The starting design is an antibody Fv set against a ketoreductase (KR) domain-containing protein from the Sclerotiniaceae, with its heavy and light chains each numbered sequentially.

Target sequence: MPFPYKTVLVVGATSGIGLALTEKMLSEGVTKITALGRRQDKLDDLQKKHGDSKVSTVKFDITNLEGIPKMVEGVLKSHPSLDCAFLNSGKQ

Starting design: VH: QVQLVQSGAEVKKPGSSVKVSCKAFGGSINNIAFSWVRQAPGQGLEWMGRIIPIFGVTNYAQKFQGRVTLIADKSTNTAYMELSSLRSEDTAVYYCAGRGTGPEAAGKGIWGQGTMVTVSS VL: DIQMTQSPSSLSASVGDRVTITCRASQGIEYGLAWYQQKPEKAPKSLIYAASNLQSGVPSRFSGSGSGTDFTLTISSLQPEDFATYYCQQYSLAFATFGGGTKVEIK

Predicted structure:
């Protein structure tokens, strides 16, 4: 069975539980992950490991709570095929 | 399993507004992306807009831009759709429809029972 | 916006028939396609999500296929309770678009 979500935004994708979830979804056949985090080097590592066709990246500091709605609107505009979003910080 | 329960039927005059509620049971609206869909008598389904409560973001179909407002109230676990400047053409059944955004609600679409809104003089 | 062209708009069939309904998207939507069943005066019922995944409780005679722009709903052996209107829907977190519907009637 393919993973039920095809293209997924993962907030907090580069460390801890968010990274583990991202890796799990990629291993289970998700079509594409948009990985969001604040550390560009970690985002680059993730993209290099899995390839540009599987991972796209967005640099954003999720502690900037006021900026989240505008950031999400921009991501949805740039990635109109997204059909799932996962929040991995317990904050959102 | 999440259930969506909508407010009751309404009769409205042209030029007024209507606000339809959609209360979620068995799950948090923070894990649901809500679409609002209407169906005029004898017609197909028409998408009006979507709200993602956890992000606080909305998107509206161009036809309804400026007349529709989607709201989420996390404290009451309820989504709302408000449609203003009502016309007779707005007579329809209005549905809220949810799709899970997290892993536990993966892929499941759920529908409210519908709310008939009649606009007549 | 993405347009969804659903065909046919109606069809007549007998119990036991294999029924096929198609949707075509005006641009690629990958697997972001759902199918719904609606009976008169009832809310739509979700049948299929992500092009081919059955909703829980939906009979196995229903199947979905396709990706990109061309999608198909198939009912392998039509039952009396399957006479209804069927809709496809393109969906994403950004927006959604419905097809015009296909009414399946008893022959």
């Amino acid at each position: 069975m393919p993973f039920p979500y095809k293209t997924v935004l993962v907030v907090g994708a580069t460390s801890g539980i968010g990274l583990a979830l991202t890796e799990k979804m990629l291993s289970e056949g998700v079509t594409k992950i948009t990985a969001l985090g604040r550390r560009q080097d970690k985002l680059d590592d993730l993209q290099k490991k899995h390839g540009d066709s599987k991972v796209s990246t967005v640099k954003f500091d999720i502690t900037n709570l006021e900026g989240i709605p505008k950031m999400v609107e921009g991501v949805l505009k740039s990635h109109p095929s997204l059909d799932c979003a996962f929040l991995n910080s317990g904050k959102q | 399993q999440v259930q969506l329960v909508q407010s009751g039927a309404e009769v409205k005059k042209p030029g007024s507004s209507v606000k339809v509620s959609c209360k979620a049971f068995g799950g948090s609206i923070n894990n649901i992306a809500f679409s609002w869909v209407r169906q005029a008598p004898g017609q197909g389904l028409e998408w009006m807009g979507r709200i993602i409560p956890i992000f606080g973001v909305t998107n509206y179909a161009q036809k309804f831009q400026g007349r529709v407002t989607l709201i989420a109230d996390k404290s009451t676990n309820t989504a709302y759709m408000e449609l203003s400047s009502l016309r007779s053409e707005d007579t329809a059944v209005y549905y809220c429809a949810g799709r899970g955004t997290g892993p536990e609600a993966a892929g499941k679409g759920i529908w409210g029972q519908g709310t008939m809104v009649t606009v007549s003089s | 916006d993405i347009q969804m062209t659903q065909s046919p708009s109606s069809l007549s069939a007998s119990v036991g028939d294999r029924v096929t309904i198609t949707c075509r998207a005006s641009q690629g939507i990958e697997y972001g396609l759902a199918w719904y069943q609606q009976k008169p005066e009832k809310a739509p019922k979700s049948l299929i999500y992500a092009a081919s995944n059955l909703q829980s409780g939906v009979p196995s005679r229903f199947s979905g296929s396709g990706s990109g722009t061309d999608f198909t709903l198939t009912i392998s052996s039509l039952q009396p309770e399957d006479f209804a209107t069927y809709y496809c829907q393109q969906y994403s977190l950004a927006f959604a678009t419905f097809g015009g519907g296909t009414k399946v009637e008893i022959k």

No binder here has been made or tested, and all structures and outcomes are computed.

The Fv sits across target residues 80 to 87, a loop leading into a strand, and the helix beside them. In CDR-H2, heavy I54, F55 and V57 cover a patch formed by target P69, V72, E73, A85 and L87. In CDR-H3, heavy T101 pairs its backbone with target A85, and heavy P103 rests on target F86. Light L93 nestles against target L76 and L82 through A85, pairing its backbone with L82. Light Y91 lies against target D83, while light E30 and S92 hydrogen-bond to target S81 and the P80 backbone, respectively.

Each design is built on the template, meaning the best design so far, and compared with it.

## Design 1: heavy 101

Modeling suggests that, on changing T to L at heavy position 101, the binder gains a great deal of affinity. Both residues make the same backbone hydrogen bond with target A85, so the contacts don't explain the gain. Leucine may simply suit the nonpolar surroundings of this strand better than threonine, with its hydroxyl, does. This design becomes the template.

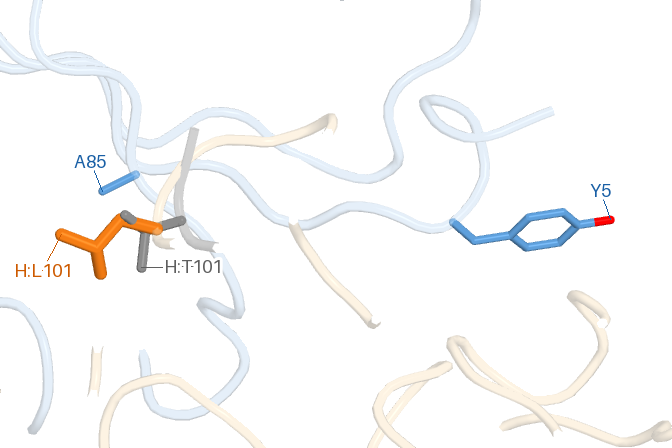
T to L at heavy 101 near target Y5 and A85, with the old side chain in gray, the new one in orange and target residues in blue. In every panel, a dashed line is a polar contact in that particular model; only those that persist from model to model count as bonds in the text.

## Design 2: light 52, 91 and 93

Substituting S to L at light position 52, Y to F at 91 and L to Q at 93 yields a binder predicted to grip far less firmly. In the template, light S52 only grazes target Y5, light Y91 rests on target D83, and light L93 lies against target L76 and L82 through C84. The variant has no reliable placement on the target. Putting a polar amide between the target's leucines is a plausible cause, but the three substitutions can't be separated. None is kept.

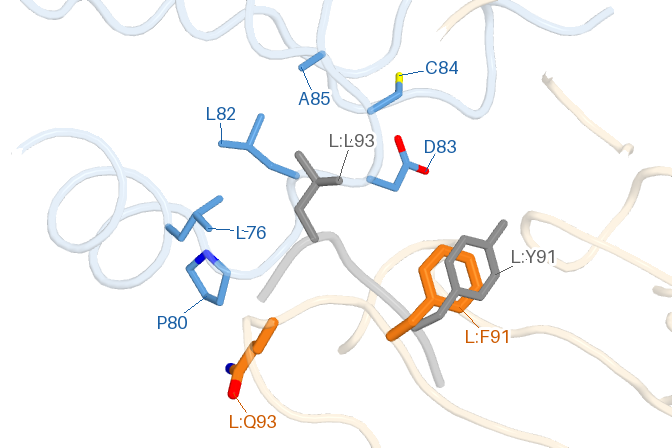
L to Q at light 93 and Y to F at light 91, overlaid on the template's pose by target L76, P80 and L82 through A85.

## Design 3: light 32

G to R at light position 32 is predicted to weaken binding severely. The glycine has no consistent contact with the target, and with arginine the complex no longer settles into a credible arrangement. The contacts offer no explanation, though this CDR-L1 loop, in its present surroundings, may struggle to accommodate a long, charged side chain. The template is unchanged.

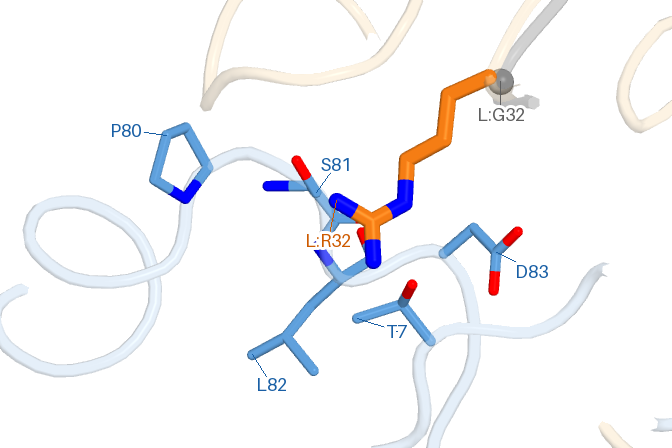
G to R at light 32, overlaid on the template's pose by target T7 and P80 through D83.

## Design 4: heavy 57

V to I at heavy position 57: essentially no change in predicted binding. Isoleucine touches P69, V72 and E73 on the target helix, just as valine does. Both are branched and nonpolar, and the extra carbon apparently finds nothing useful to fill. The template keeps valine.

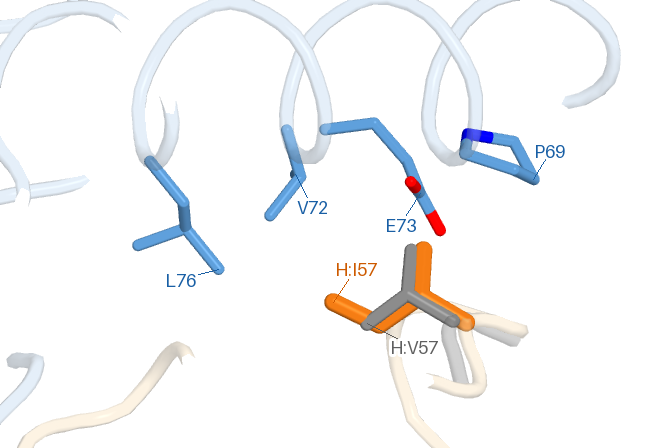
V to I at heavy 57, next to target P69, V72, E73 and L76.

## Design 5: heavy 103 and 106, light 49

Combining P to T at heavy position 103, A to P at heavy 106 and Y to D at light 49 reduces predicted binding. Heavy P103 lies against target F3, C84 and F86, whereas threonine reaches only F86. Heavy P106 picks up target C84 and F86, but the alanine's backbone hydrogen bond to target K6 is gone. Light 49 skims target K6 with either residue.

Heavy L101 also loses its backbone pairing with target A85. Since proline constrains the backbone, I suspect that removing one and adding another reshapes CDR-H3. The template stands.

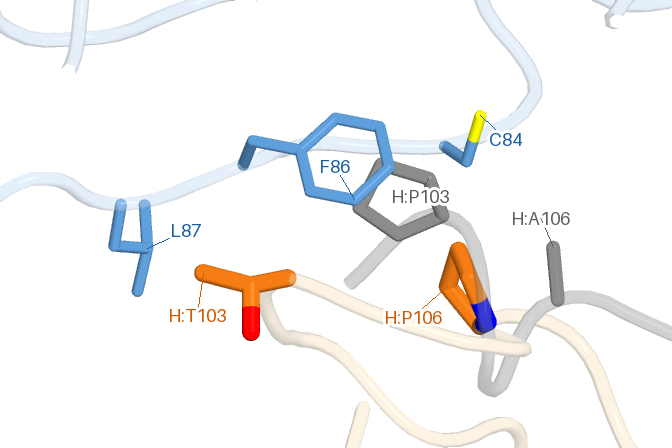
P to T at heavy 103 and A to P at heavy 106 by target C84, F86 and L87, with the template overlaid on the new pose.

## Design 6: heavy 102 and 103, light 92

With G to R at heavy position 102, P to S at heavy 103 and S to A at light 92, the modeled binder loses much of its affinity. Heavy R102 makes only glancing contact with the target strand, like the glycine it replaces. Heavy S103 keeps target F86 but gives up F3 and C84. Light A92 has no hydroxyl, so the hydrogen bond to the target P80 backbone disappears.

Light E30 gains a hydrogen bond to target S81, which evidently doesn't compensate. Lost packing and the lost bond could both contribute, and the design is dropped.

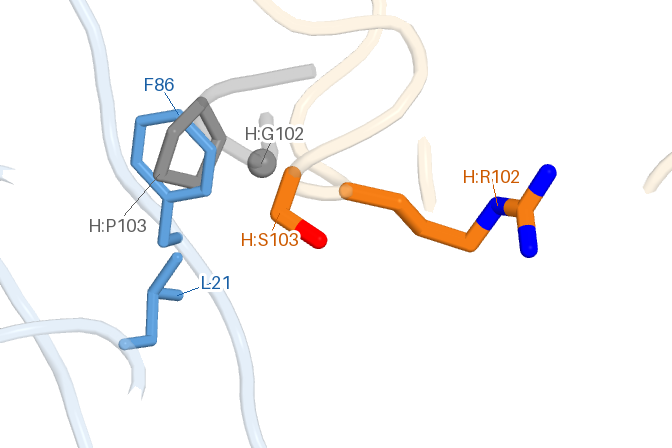
P to S at heavy 103 and G to R at heavy 102 by target L21 and F86, with the template overlaid on the new pose.

## Design 7: heavy 55

F to M at heavy position 55 gives a binder expected to hold the target far more weakly. The phenylalanine bridges V72 on the target helix and A85 and L87 on the strand, while the methionine variant finds no dependable binding position. Methionine is hydrophobic too, so the broad, rigid shape of the ring probably matters here. Phenylalanine stays.

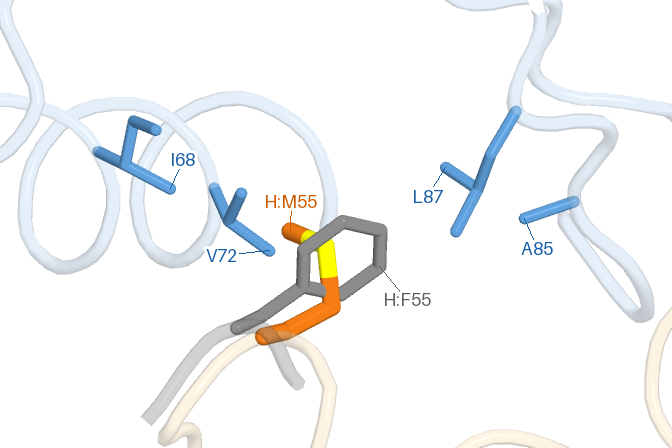
F to M at heavy 55, overlaid on the template's pose by target I68, V72, A85 and L87.

## Design 8: heavy 58, 101 and 102

T to V at heavy position 58, L to N at 101 and G to V at 102 are together predicted to weaken binding sharply. In the template, heavy T58 brushes target E73, heavy G102 brushes target C84 and A85, and heavy L101 pairs with the A85 backbone. The variant's placement is too uncertain to read contacts from.

A polar residue at heavy 101 would undo the likely benefit of leucine, and valine at 102 could restrict a backbone that glycine leaves flexible. Neither idea is tested alone, and nothing carries forward.

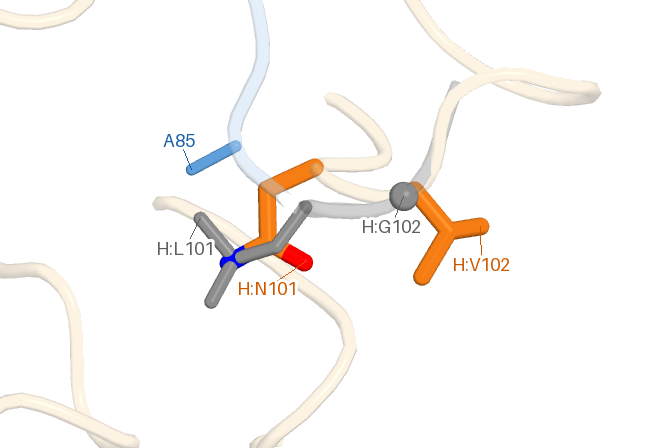
L to N at heavy 101 and G to V at heavy 102, near target A85.

## Design 9: light 49

Y to F at light position 49: about the same computed affinity. This framework tyrosine only just reaches target K6, and phenylalanine makes no lasting contact. The hydroxyl seems to contribute little at this edge of the interface. The template retains tyrosine.

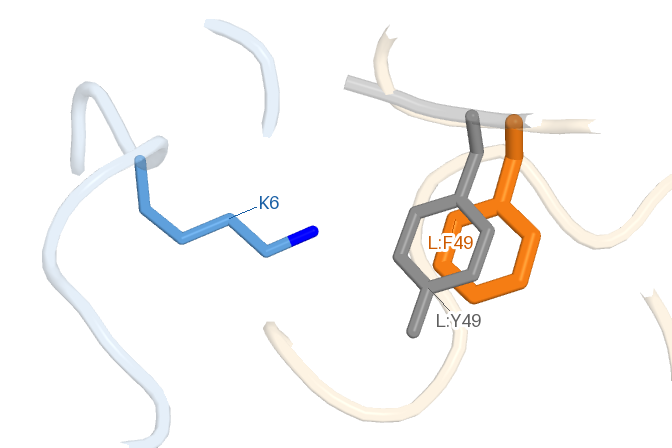
Y to F at light 49, near target K6.

## Design 10: light 30

What E to Y at light position 30 does to predicted binding is cut it drastically. In the template, the glutamate hydrogen-bonds to target T7. With tyrosine, no convincing complex emerges. A bulky ring may fit poorly where a flexible carboxylate finds a polar partner, so the loss need not come from the hydrogen bond alone. Glutamate is kept.

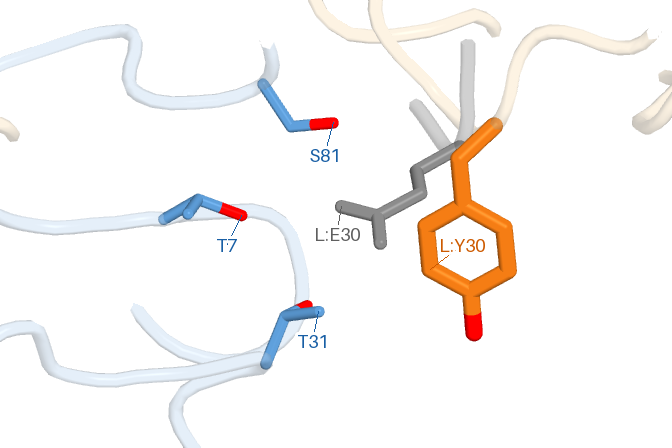
E to Y at light 30, overlaid on the template's pose by target T7, T31 and S81.

## Design 11: light 93

Modeling indicates that, after L to D at light position 93, the binder suffers a large loss of affinity. The leucine fits against target L76, L82, D83 and C84, whereas the aspartate variant has no well-defined position on the target. Burying a carboxylate among nonpolar groups is costly, and the nearby target D83 could repel it as well. The template stays as it is.

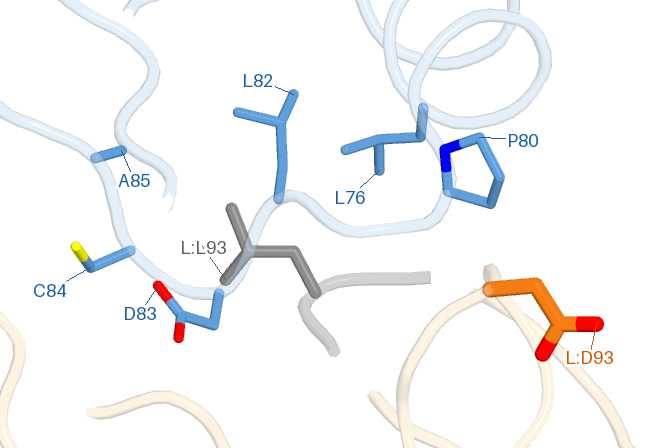
L to D at light 93, overlaid on the template's pose by target L76, P80 and L82 through A85.

## Design 12: light 30, 52 and 93

E to L at light position 30, S to R at 52 and L to S at 93 produce a binder with a much looser predicted grip. No trustworthy arrangement replaces the template's, in which light E30 bonds to target T7, light S52 grazes target Y5 and light L93 sits against target L76 and L82. Serine is probably too small and polar to stand in for that leucine, although light 30 has also proved sensitive. All three substitutions are discarded.

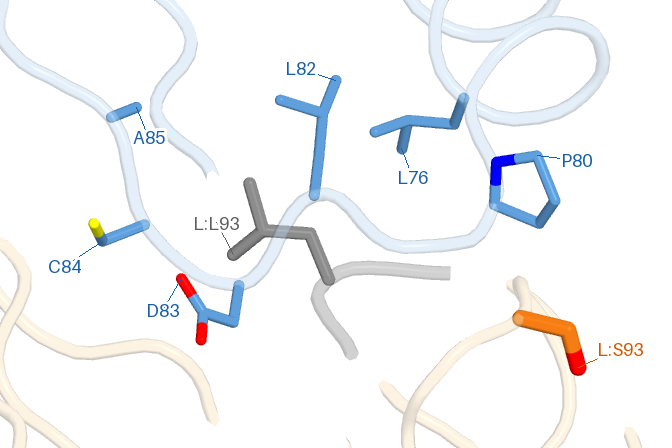
L to S at light 93, overlaid on the template's pose by target L76, P80 and L82 through A85.

## Design 13: light 31

Y to F at light position 31 is predicted to leave binding about where it is. The tyrosine rests on target Y5, while phenylalanine leans on target K6 and heavy A106 takes up contact with Y5. This looks like an even trade, with either ring acceptable. The substitution is not carried forward.

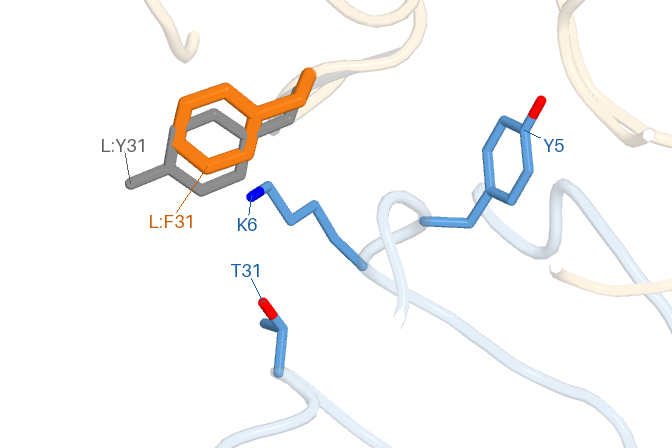
Y to F at light 31, beside target Y5, K6 and T31.

## Design 14: light 93

L to H at light position 93: a far worse binder, by prediction. The leucine's packing around target L76 and L82 and its backbone pairing with L82 give way to a complex with no clear geometry. Histidine has bulk, but it is flat and polar. Along with the glutamine, aspartate and serine designs, this suggests that the site needs a nonpolar side chain. Leucine remains.

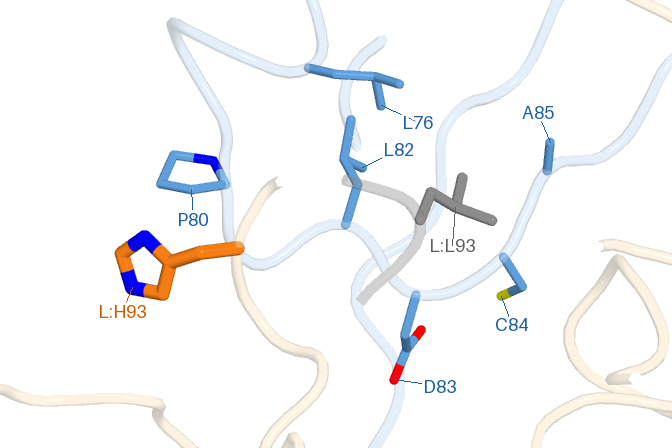
L to H at light 93, overlaid on the template's pose by target L76, P80 and L82 through A85.

## Design 15: heavy 32 and 104, light 32

The combination of I to F at heavy position 32, E to F at heavy 104 and G to R at light 32 improves predicted binding. Heavy 32 has no regular target contact before or after. Heavy F104 reaches target F3, adding aromatic packing where glutamate had no steady partner. Light R32, unlike glycine, lies along target S81 and D83 and hydrogen-bonds to the S81 backbone, and its charge should suit D83. Meanwhile, light E30 loses its bond to target T7, and light Y91 comes away from target D83.

The same arginine on its own is predicted to be very damaging in design 3, so its effect appears to depend on the heavy substitutions. No single change can take the credit, and all three enter the template.

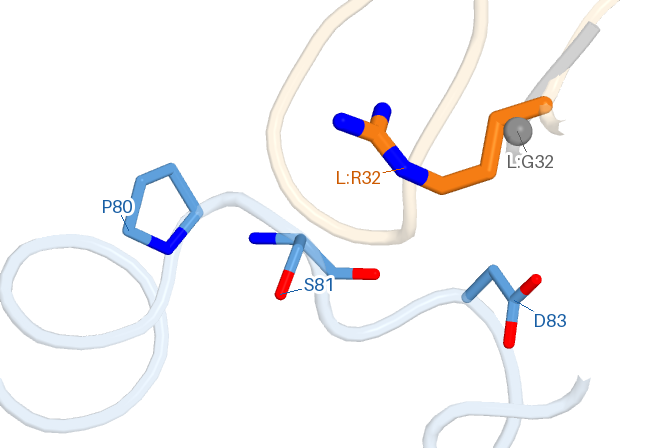
G to R at light 32, beside target P80, S81 and D83.

## Design 16: light 94

Modeling suggests that, with A to S at light position 94, the binder gains affinity. Alanine merely brushes target L76 and P80, while serine hydrogen-bonds to the backbone of L76. A small hydroxyl probably satisfies an exposed backbone group on the target helix without crowding light L93 next door. The substitution is kept.

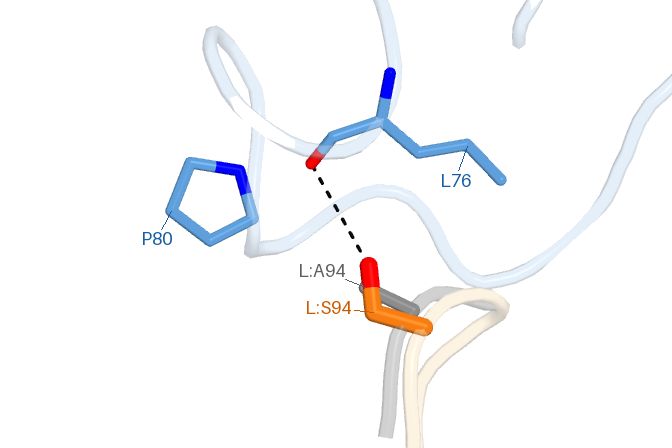
A to S at light 94, beside target L76 and P80.

## The resulting Fv

Design 16 is the best overall, with predicted binding far better than the start's and a confidently modeled interface. Its heavy chain carries I to F at 32, T to L at 101 and E to F at 104. Its light chain carries G to R at 32 and A to S at 94.

Final design: VH: QVQLVQSGAEVKKPGSSVKVSCKAFGGSINNFAFSWVRQAPGQGLEWMGRIIPIFGVTNYAQKFQGRVTLIADKSTNTAYMELSSLRSEDTAVYYCAGRGLGPFAAGKGIWGQGTMVTVSS VL: DIQMTQSPSSLSASVGDRVTITCRASQGIEYRLAWYQQKPEKAPKSLIYAASNLQSGVPSRFSGSGSGTDFTLTISSLQPEDFATYYCQQYSLSFATFGGGTKVEIK

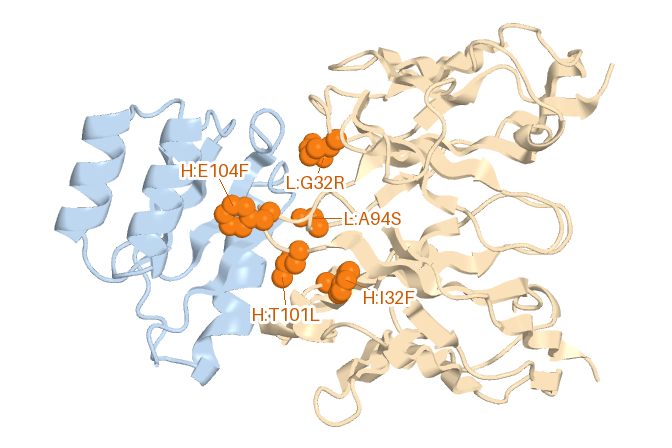
The whole final complex, with the target in pale blue, the binder in pale orange and side chains that differ from the start as orange spheres.

## What this target wants

The predictions favor nonpolar packing held in place by backbone hydrogen bonds. That means an aromatic ring at heavy 55 over target V11, V72, A85 and L87, flanked by heavy I54 and either valine or isoleucine at heavy 57. It also means leucines at heavy 101 and light 93, pairing with the backbones of target A85 and L82. In the final model, heavy P103 covers target V8, M25 and F86, heavy F104 covers target F3 and L21, and the backbones of heavy P103 and A105 bond to target K6.

At the rim, they favor serine at light 94 for the target L76 backbone and accept either tyrosine or phenylalanine at light 31 and 49. Arginine at light 32, against target S81 and D83, is favored only in company with the two new heavy phenylalanines.

They argue against polar or charged residues at light 93, methionine at heavy 55 and tyrosine at light 30. Replacing heavy G102 or P103 also looks risky, though that evidence comes only from combined substitutions.